# Side-chain edits in a minibinder against a DUF192 domain-containing protein

The target was a DUF192 domain-containing protein from Candidatus Colwellbacteria.

Target sequence: MKEIELYLKNRRLTVELADTLPRKAKGLMFRKKLESGKGMLFVFKKNQSIPIWMFGMRIPIDIIWINSAKEVVHIERDVEPCTSMHCPIMKSQTPSQYVLEVNAGLSNELGLTINELVSFNLI

Starting binder sequence: GKEEKLYEELEEKFDKMLEKLDKLFEKEEKEDKDDDDPPDDKKEVEILIKLQKKIAREVFKELKKE

Structure prediction before any mutation:
Amino acid sequence: MKEIELYLKNRRLTVELADTLPRKAKGLMFRKKLESGKGMLFVFKKNQSIPIWMFGMRIPIDIIWINSAKEVVHIERDVEPCTSMHCPIMKSQTPSQYVLEVNAGLSNELGLTINELVSFNLI
Amino acid sequence: GKEEKLYEELEEKFDKMLEKLDKLFEKEEKEDKDDDDPPDDKKEVEILIKLQKKIAREVFKELKKE
């Protein structure tokens, strides 16, 4: 599994890359926990509307949409787990190219706001 | 517990269905290349959502058989 370092304000994270269709389809589904400093970065080919579905999630998360300039454009905080066919679909009104999923509460802990730059390099 | 077994069963069925459907998407991608058109990222997102919902429907269908 490919992982990279990502900086969210003053916090270093080690995130798994979801850069293939099957990896994006499963995401963090069924994970019992996400360890401190861990997350997942979903990578799309261009800036676009990216819907995120919470089906199969077992833990609450923060979902952070990031545009092609690596700026935060939308944040959903403390999103609850869901296992029904009617799980919510969330999306950013502003186009994004990446979605970062981390433990619920981290965005508030860091005081993360719209337009923050996220630092990472895709090789 | 019983909740843990439910999630393990859901994950197993999800993974099996994802493997089957991933092979179909690999075939579809090759056909797009044969048509000399690169895949559109908008189509990738549409396919992703259809894939997720199709797998979820099949998983719930299997669970109801019990």

All structures and changes in binding reported here were predicted by computation, not measured.

## Design 1: Glu4Met

Applied to the starting binder, Glu4Met was predicted to be binding-neutral. Glu4, in the binder's first helix, had formed salt bridges with target Lys32 and Arg58, which the uncharged methionine only grazed. These charge pairs apparently contributed little, as is common where water competes for them. The edit was not retained.

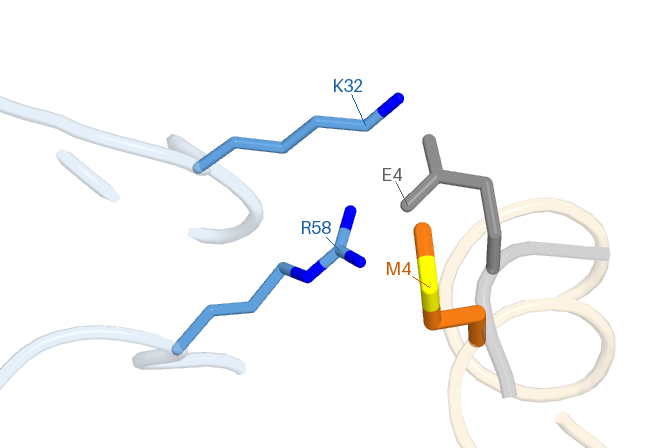
Glu4Met beside target Lys32 and Arg58, with the old side chain in gray, the new one in orange and target residues in blue. The close-ups each come from a single predicted structure, whose polar contacts are dashed; the text goes by what most predictions agree on, which may be fewer bonds.

## Design 2: Tyr7Ala, Leu10Thr, Arg57Gln

Tyr7Ala, Leu10Thr and Arg57Gln were modeled together and appeared to impair binding. In the starting binder, Tyr7 had rested against target Arg58 and Thr83, Leu10 against Phe30, and Arg57, in the second helix, against Met85. The variant could not be placed reliably on the target. Shortening all three side chains may have removed too much packing surface, but no single edit could be blamed. All were discarded.

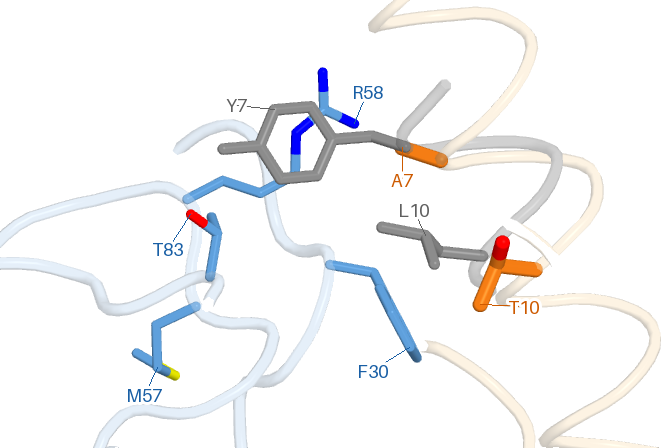
Tyr7Ala and Leu10Thr with target Phe30, Met57, Arg58 and Thr83.

## Design 3: Val45Ile

Predicted binding by the Val45Ile variant resembled that of the starting binder. Val45, early in the second helix, had contacted target Phe44, Gln48 and Pro51. Isoleucine kept these neighbors and also reached Ile50. The site thus accommodated an extra methyl group without evident benefit, and valine stayed.

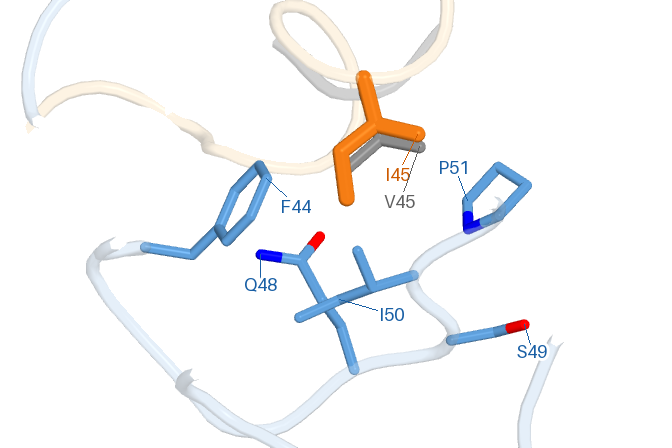
Val45Ile with target Phe44, Gln48, Ser49, Ile50 and Pro51.

## Design 4: Glu11Asp, Asp41Tyr, Gln52Val

Swapped into the starting binder, Glu11Asp, Asp41Tyr and Gln52Val greatly impaired predicted binding. Glu11 had formed a salt bridge with target Lys26 and lain against Phe30, while Asp41, in the binder's loop, had touched Lys46. Gln52 had hydrogen-bonded to the backbone of target Ala25 and packed against Ala25 and Trp53.

No dependable bound arrangement emerged. Aspartate has less reach than glutamate, tyrosine removes a charge beside a lysine, and valine has no side-chain hydrogen-bond donor. Any of these could have contributed, and none was kept.

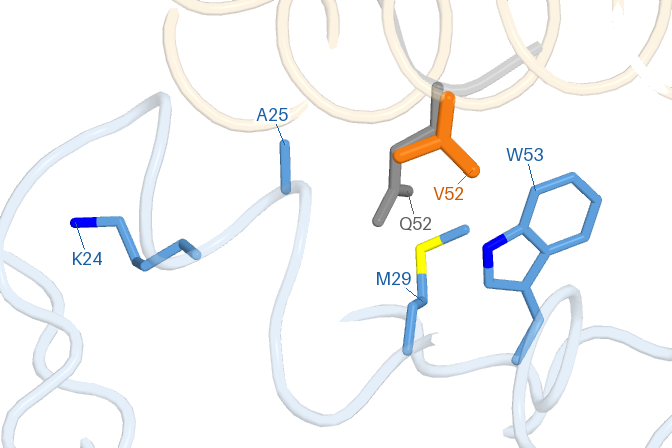
Gln52Val with target Lys24, Ala25, Met29 and Trp53.

## Design 5: Phe25Leu, Asp41Val, Gln52Thr

Three edits were made to the binder: Phe25Leu, Asp41Val and Gln52Thr. The predicted outcome was a decline in binding. Phe25, in the first helix, had covered target Leu21, and the other two edits again altered the residues facing target Lys46 and Ala25. The variant's position on the target was too uncertain for new contacts to be assigned, so the cause remained unresolved. The starting binder was still the best design so far.

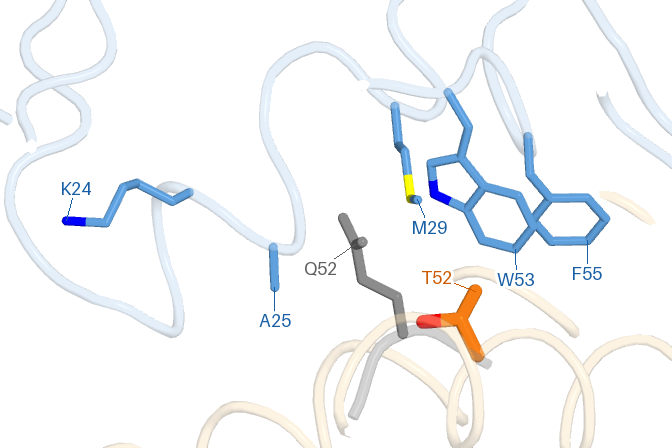
Gln52Thr with target Lys24, Ala25, Met29, Trp53 and Phe55.

## Design 6: Lys53Val

Applied to the starting binder, Lys53Val had essentially no effect on predicted binding. The binder's lysine had lain against target Trp53, whereas the shorter valine made no persistent contact with the target. This suggested that the lysine's contact was dispensable. The edit was not adopted.

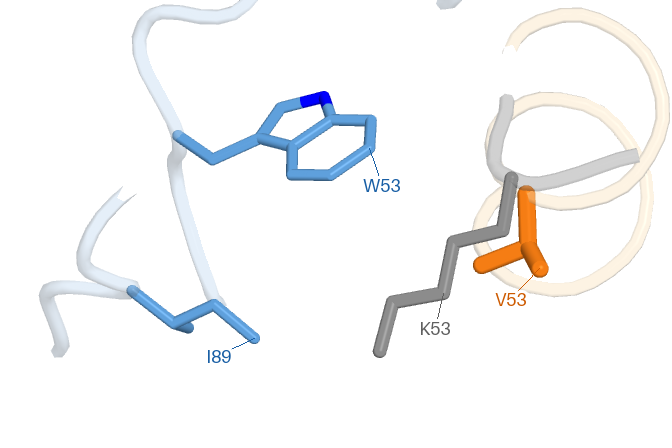
Binder edit Lys53Val with target Trp53 and Ile89.

## Design 7: Phe60Leu

Phe60Leu was modeled next and appeared to leave binding unaffected. Phe60, late in the second helix, had packed against target Phe55, Ser84 and Met85, and leucine kept the two hydrophobic partners. Elsewhere, gains such as a salt bridge from binder Glu8 to target Lys32 accompanied losses such as the packing of binder Glu11 and Phe14 against Lys26. An aromatic ring did not seem essential here, but phenylalanine was left in place.

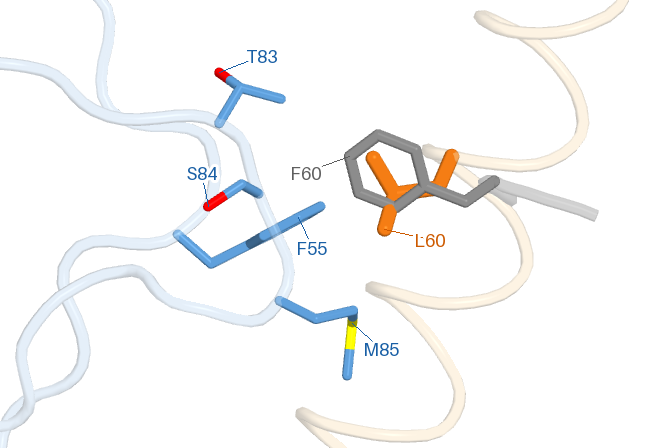
Phe60Leu with target Phe55, Thr83, Ser84 and Met85.

## Design 8: Leu10Met

Predicted binding by the Leu10Met variant far surpassed that of the starting binder. Leu10, in the first helix, had contacted only target Phe30, while methionine reached both Phe30 and Phe55. Its longer, flexible side chain and polarizable sulfur suit aromatic surfaces, and spanning these rings probably explained the gain. Binder Glu44 also acquired a hydrogen bond to target Gln48, and binder Asp15 and Leu51 gained packing against Lys26 and Leu21, respectively. This became the best design so far.

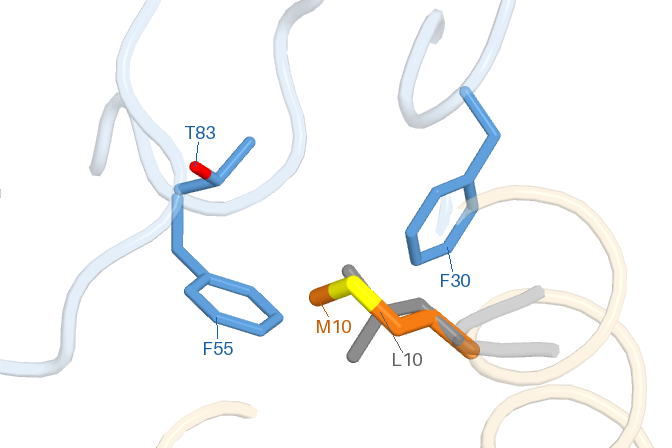
Leu10Met with target Phe30, Phe55 and Thr83.

## Design 9: Leu18Ile, Lys43Glu, Ala56Met

Introduced into the best design so far, Leu18Ile, Lys43Glu and Ala56Met sharply weakened predicted binding. Binder residue 18 still touched target Pro22, residue 56 still met Trp53, Phe55 and Met85, and loop residue 43 had no lasting target contact in either form. Elsewhere, binder Phe14 lost its packing against target Phe55, Asp15 against Lys26, and Glu44 against Phe44. The contacts at the edited positions did not explain so large a decline, and the edits were dropped.

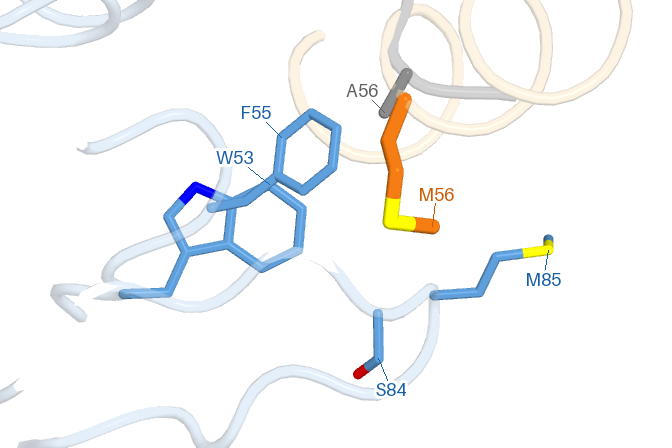
Ala56Met with target Trp53, Phe55, Ser84 and Met85.

## Design 10: Val45Ala, Ile47Val, Ile49Met

The second helix received Val45Ala, Ile47Val and Ile49Met. The result was an improvement in predicted binding. Ile49 had touched only target Pro51, whereas methionine extended across Pro51, Ile52, Trp53 and Ile89. Ala45 gave up Pro51 but retained Phe44 and Gln48, reached Ile50, and hydrogen-bonded through its backbone to Gln48. Val47 lost the contact with target Leu21. In the binder's loop, Asp41 gained a backbone hydrogen bond to target Gln48, and Lys42 came against Lys46.

Wider hydrophobic coverage by Met49 and a closer approach permitted by Ala45 were both plausible causes, although no edit was isolated. All three were carried forward with Met10 as the best design so far.

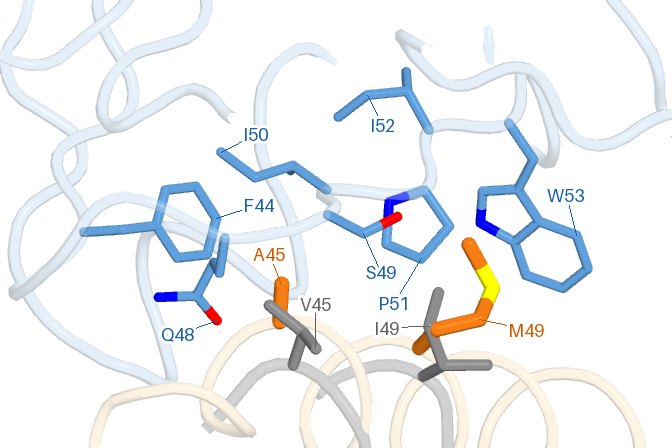
Val45Ala and Ile49Met with target Phe44, Gln48, Ser49, Ile50, Pro51, Ile52 and Trp53.

## Design 11: Tyr7Leu, Glu44Lys, Phe60Leu

Applied to the best design so far, Tyr7Leu, Glu44Lys and Phe60Leu were predicted to disfavor binding. Glu44, at the start of the second helix, had formed a salt bridge with target Lys24, packed against Phe44, and hydrogen-bonded with the Lys45 backbone and Gln48. Lysine lost these interactions and placed a positive charge near target Lys45. Leu7 kept target Arg58 but lost Thr83, while Leu60 retained the phenylalanine's partners.

Because Phe60Leu alone had been neutral in the starting binder, the charge reversal was a likelier cause, though Tyr7Leu could not be excluded. None was retained.

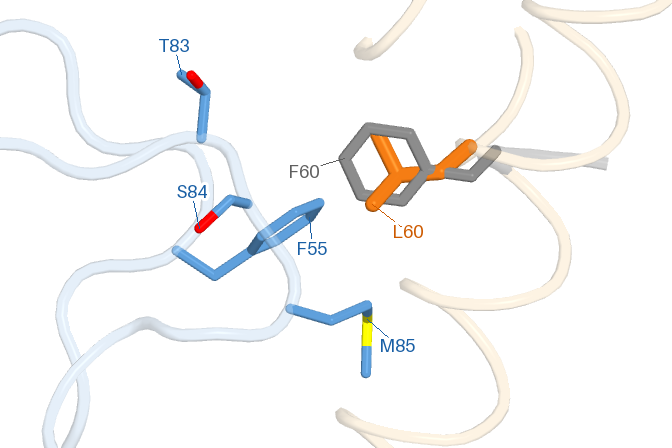
Phe60Leu with target Phe55, Thr83, Ser84 and Met85.

## Design 12: Leu48Trp

When Leu48Trp was modeled, it appeared to weaken binding. Leu48, in the second helix, had sat among target Leu21, Lys24, Ala25 and Phe44. Tryptophan kept these, added Phe42 and Ile52, and hydrogen-bonded to the Lys24 backbone. Meanwhile, binder Gln52 exchanged its hydrogen bond to the Ala25 backbone for one to target Trp53. The bulky indole may have disturbed the surrounding fit despite touching more of the target. Leucine was kept.

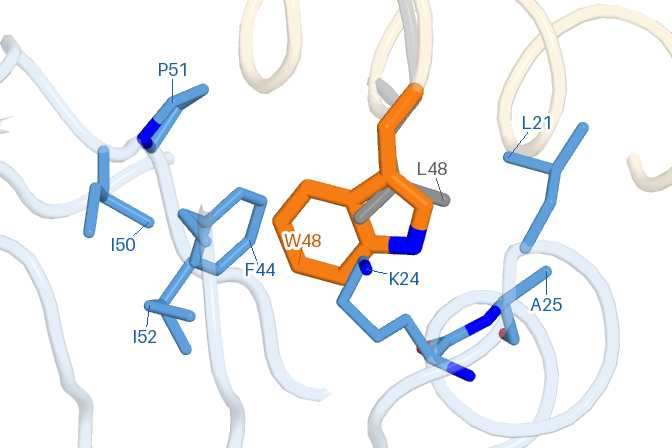
Leu48Trp with target Leu21, Lys24, Ala25, Phe44, Ile50, Pro51 and Ile52.

## Design 13: Lys42Ala, Gln52Thr, Ala56Met

With Lys42Ala, Gln52Thr and Ala56Met, predicted binding resembled that of the best design so far. Ala42 still touched target Lys46. Thr52 kept target Trp53 but lost both the packing and the hydrogen bond with Ala25. Met56 added target Met85, which Ala56 no longer reached in the best design so far. The Gln52 hydrogen bond was therefore not indispensable in this setting, although the other edits may have offset its loss. The set was not adopted.

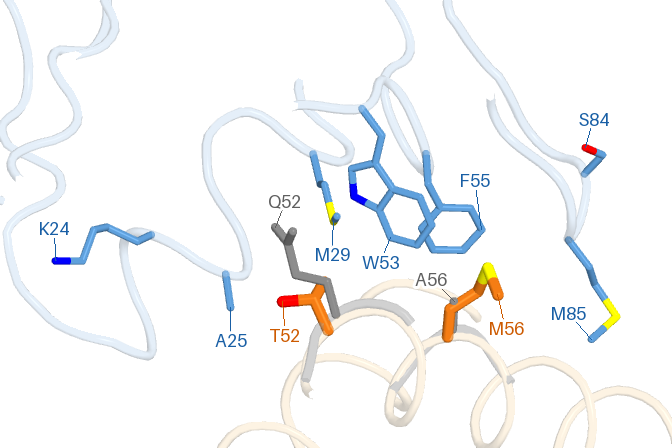
Ala56Met and Gln52Thr with target Lys24, Ala25, Met29, Trp53, Phe55, Ser84 and Met85.

## Design 14: Ala56Met

Swapped alone into the best design so far, Ala56Met did not appreciably alter predicted binding. Methionine preserved the alanine's contacts with target Trp53 and Phe55 and extended to Met85. This tolerance suggested that the decline in design 9 had involved Leu18Ile or Lys43Glu, although the parent sequences differed. Alanine remained.

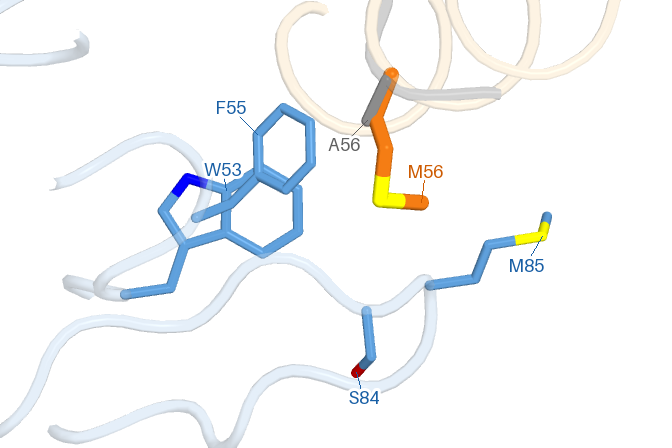
Ala56Met with target Trp53, Phe55, Ser84 and Met85.

## Design 15: Asp22Glu

The first helix received Asp22Glu, and the predicted outcome for binding was essentially no change. Both acidic side chains rested against target Pro22. Proline offers no charged partner, so the extra reach presumably had little to exploit. The edit was not kept.

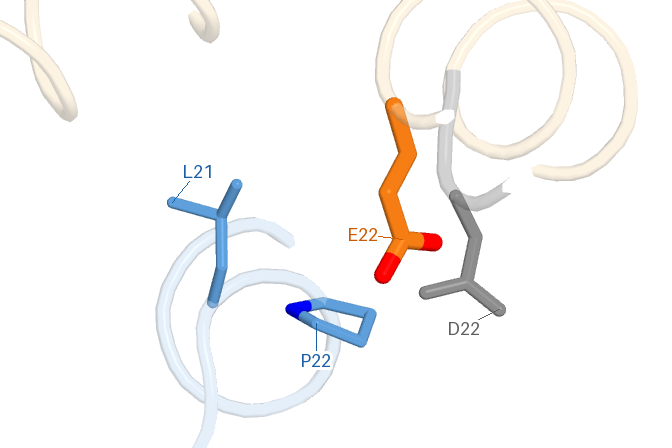
Asp22Glu with target Leu21 and Pro22.

## Design 16: Lys42Ala

Applied to the best design so far, Lys42Ala was computed to be binding-neutral. The loop lysine had lain against target Lys46, while alanine only brushed Lys46 and Gln48. Packing between like-charged side chains may have offered little net benefit to begin with. The edit was not carried forward.

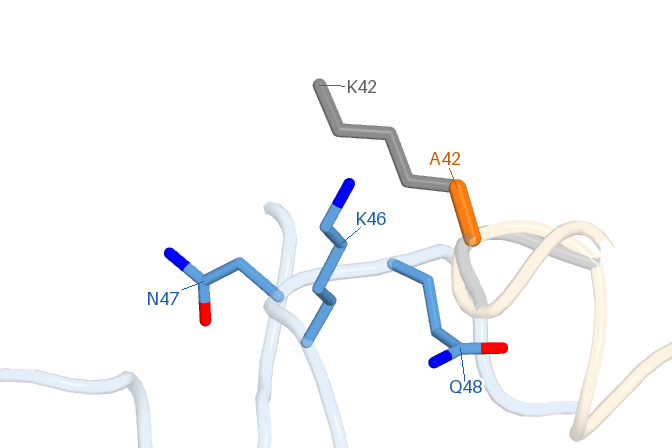
Lys42Ala with target Lys46, Asn47 and Gln48.

## Design 17: Phe25Tyr, Met49Gln, Gln52Met

Phe25Tyr, Met49Gln and Gln52Met were modeled together and appeared to impair binding severely. Tyr25 still covered target Leu21. Gln49 kept target Pro51 and Ile89 but lost Ile52 and Trp53, and Met52 kept Trp53 but lost Ala25 and the hydrogen bond to its backbone. Binder Ala45 also parted from target Phe44.

Since design 13 had tolerated losing that hydrogen bond, placing a polar amide on the hydrophobic surface facing residue 49 was a plausible cause. The edits were not tested separately, and all were discarded.

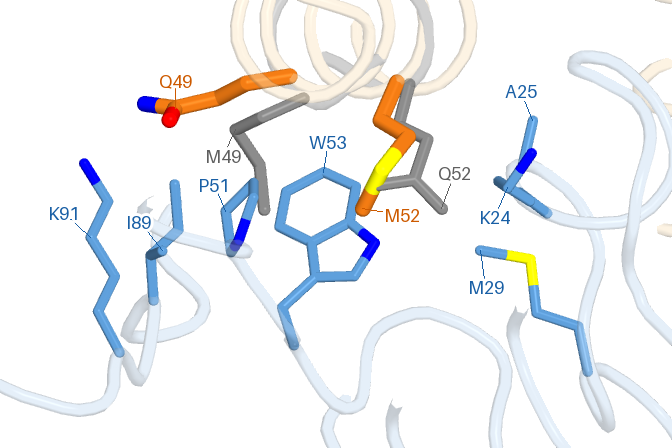
Met49Gln and Gln52Met with target Lys24, Ala25, Met29, Pro51, Trp53, Ile89 and Lys91.

## Final design and the target's preferences

The best design overall was design 10, carrying Leu10Met, Val45Ala, Ile47Val and Ile49Met. It was predicted to bind far better than the starting binder, and its interface was modeled with confidence.

Final binder sequence: GKEEKLYEEMEEKFDKMLEKLDKLFEKEEKEDKDDDDPPDDKKEAEVLMKLQKKIAREVFKELKKE

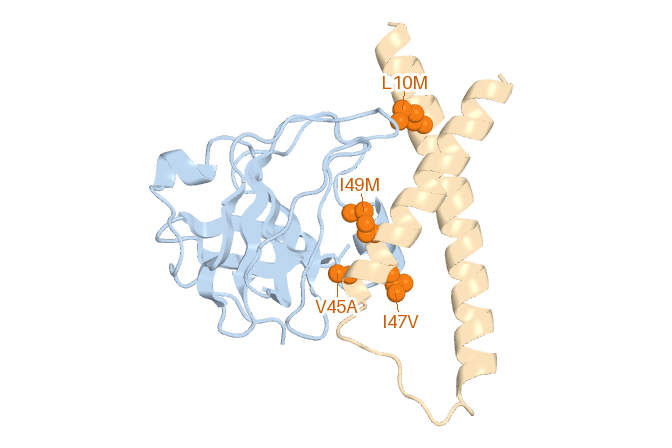
The final complex, with the target in pale blue, the binder in pale orange and side chains that differ from the start as orange spheres.

The predictions favored flexible hydrophobic side chains across the target's aromatic surface. The clearest case was methionine at binder position 10, spanning target Phe30 and Phe55 alongside binder Phe14. Methionine at 49, over target Pro51, Ile52, Trp53 and Ile89, and a small residue at 45, beside Gln48, were favored as part of a combined edit. Leucine suited position 48, between target Leu21 and Phe44.

Among polar residues, the predictions were consistent with keeping Glu44 near target Lys24 and Lys45, Glu11 near Lys26, and Gln52 at the Ala25 backbone, although none was edited alone. Binder positions 4, 22, 42, 45, 53, 56 and 60 each tolerated the single edit tried, without predicted gain. The models argued against tryptophan at 48 and, less directly, against a positive charge at 44, a polar residue at 49, or shrinking positions 7 and 10 together.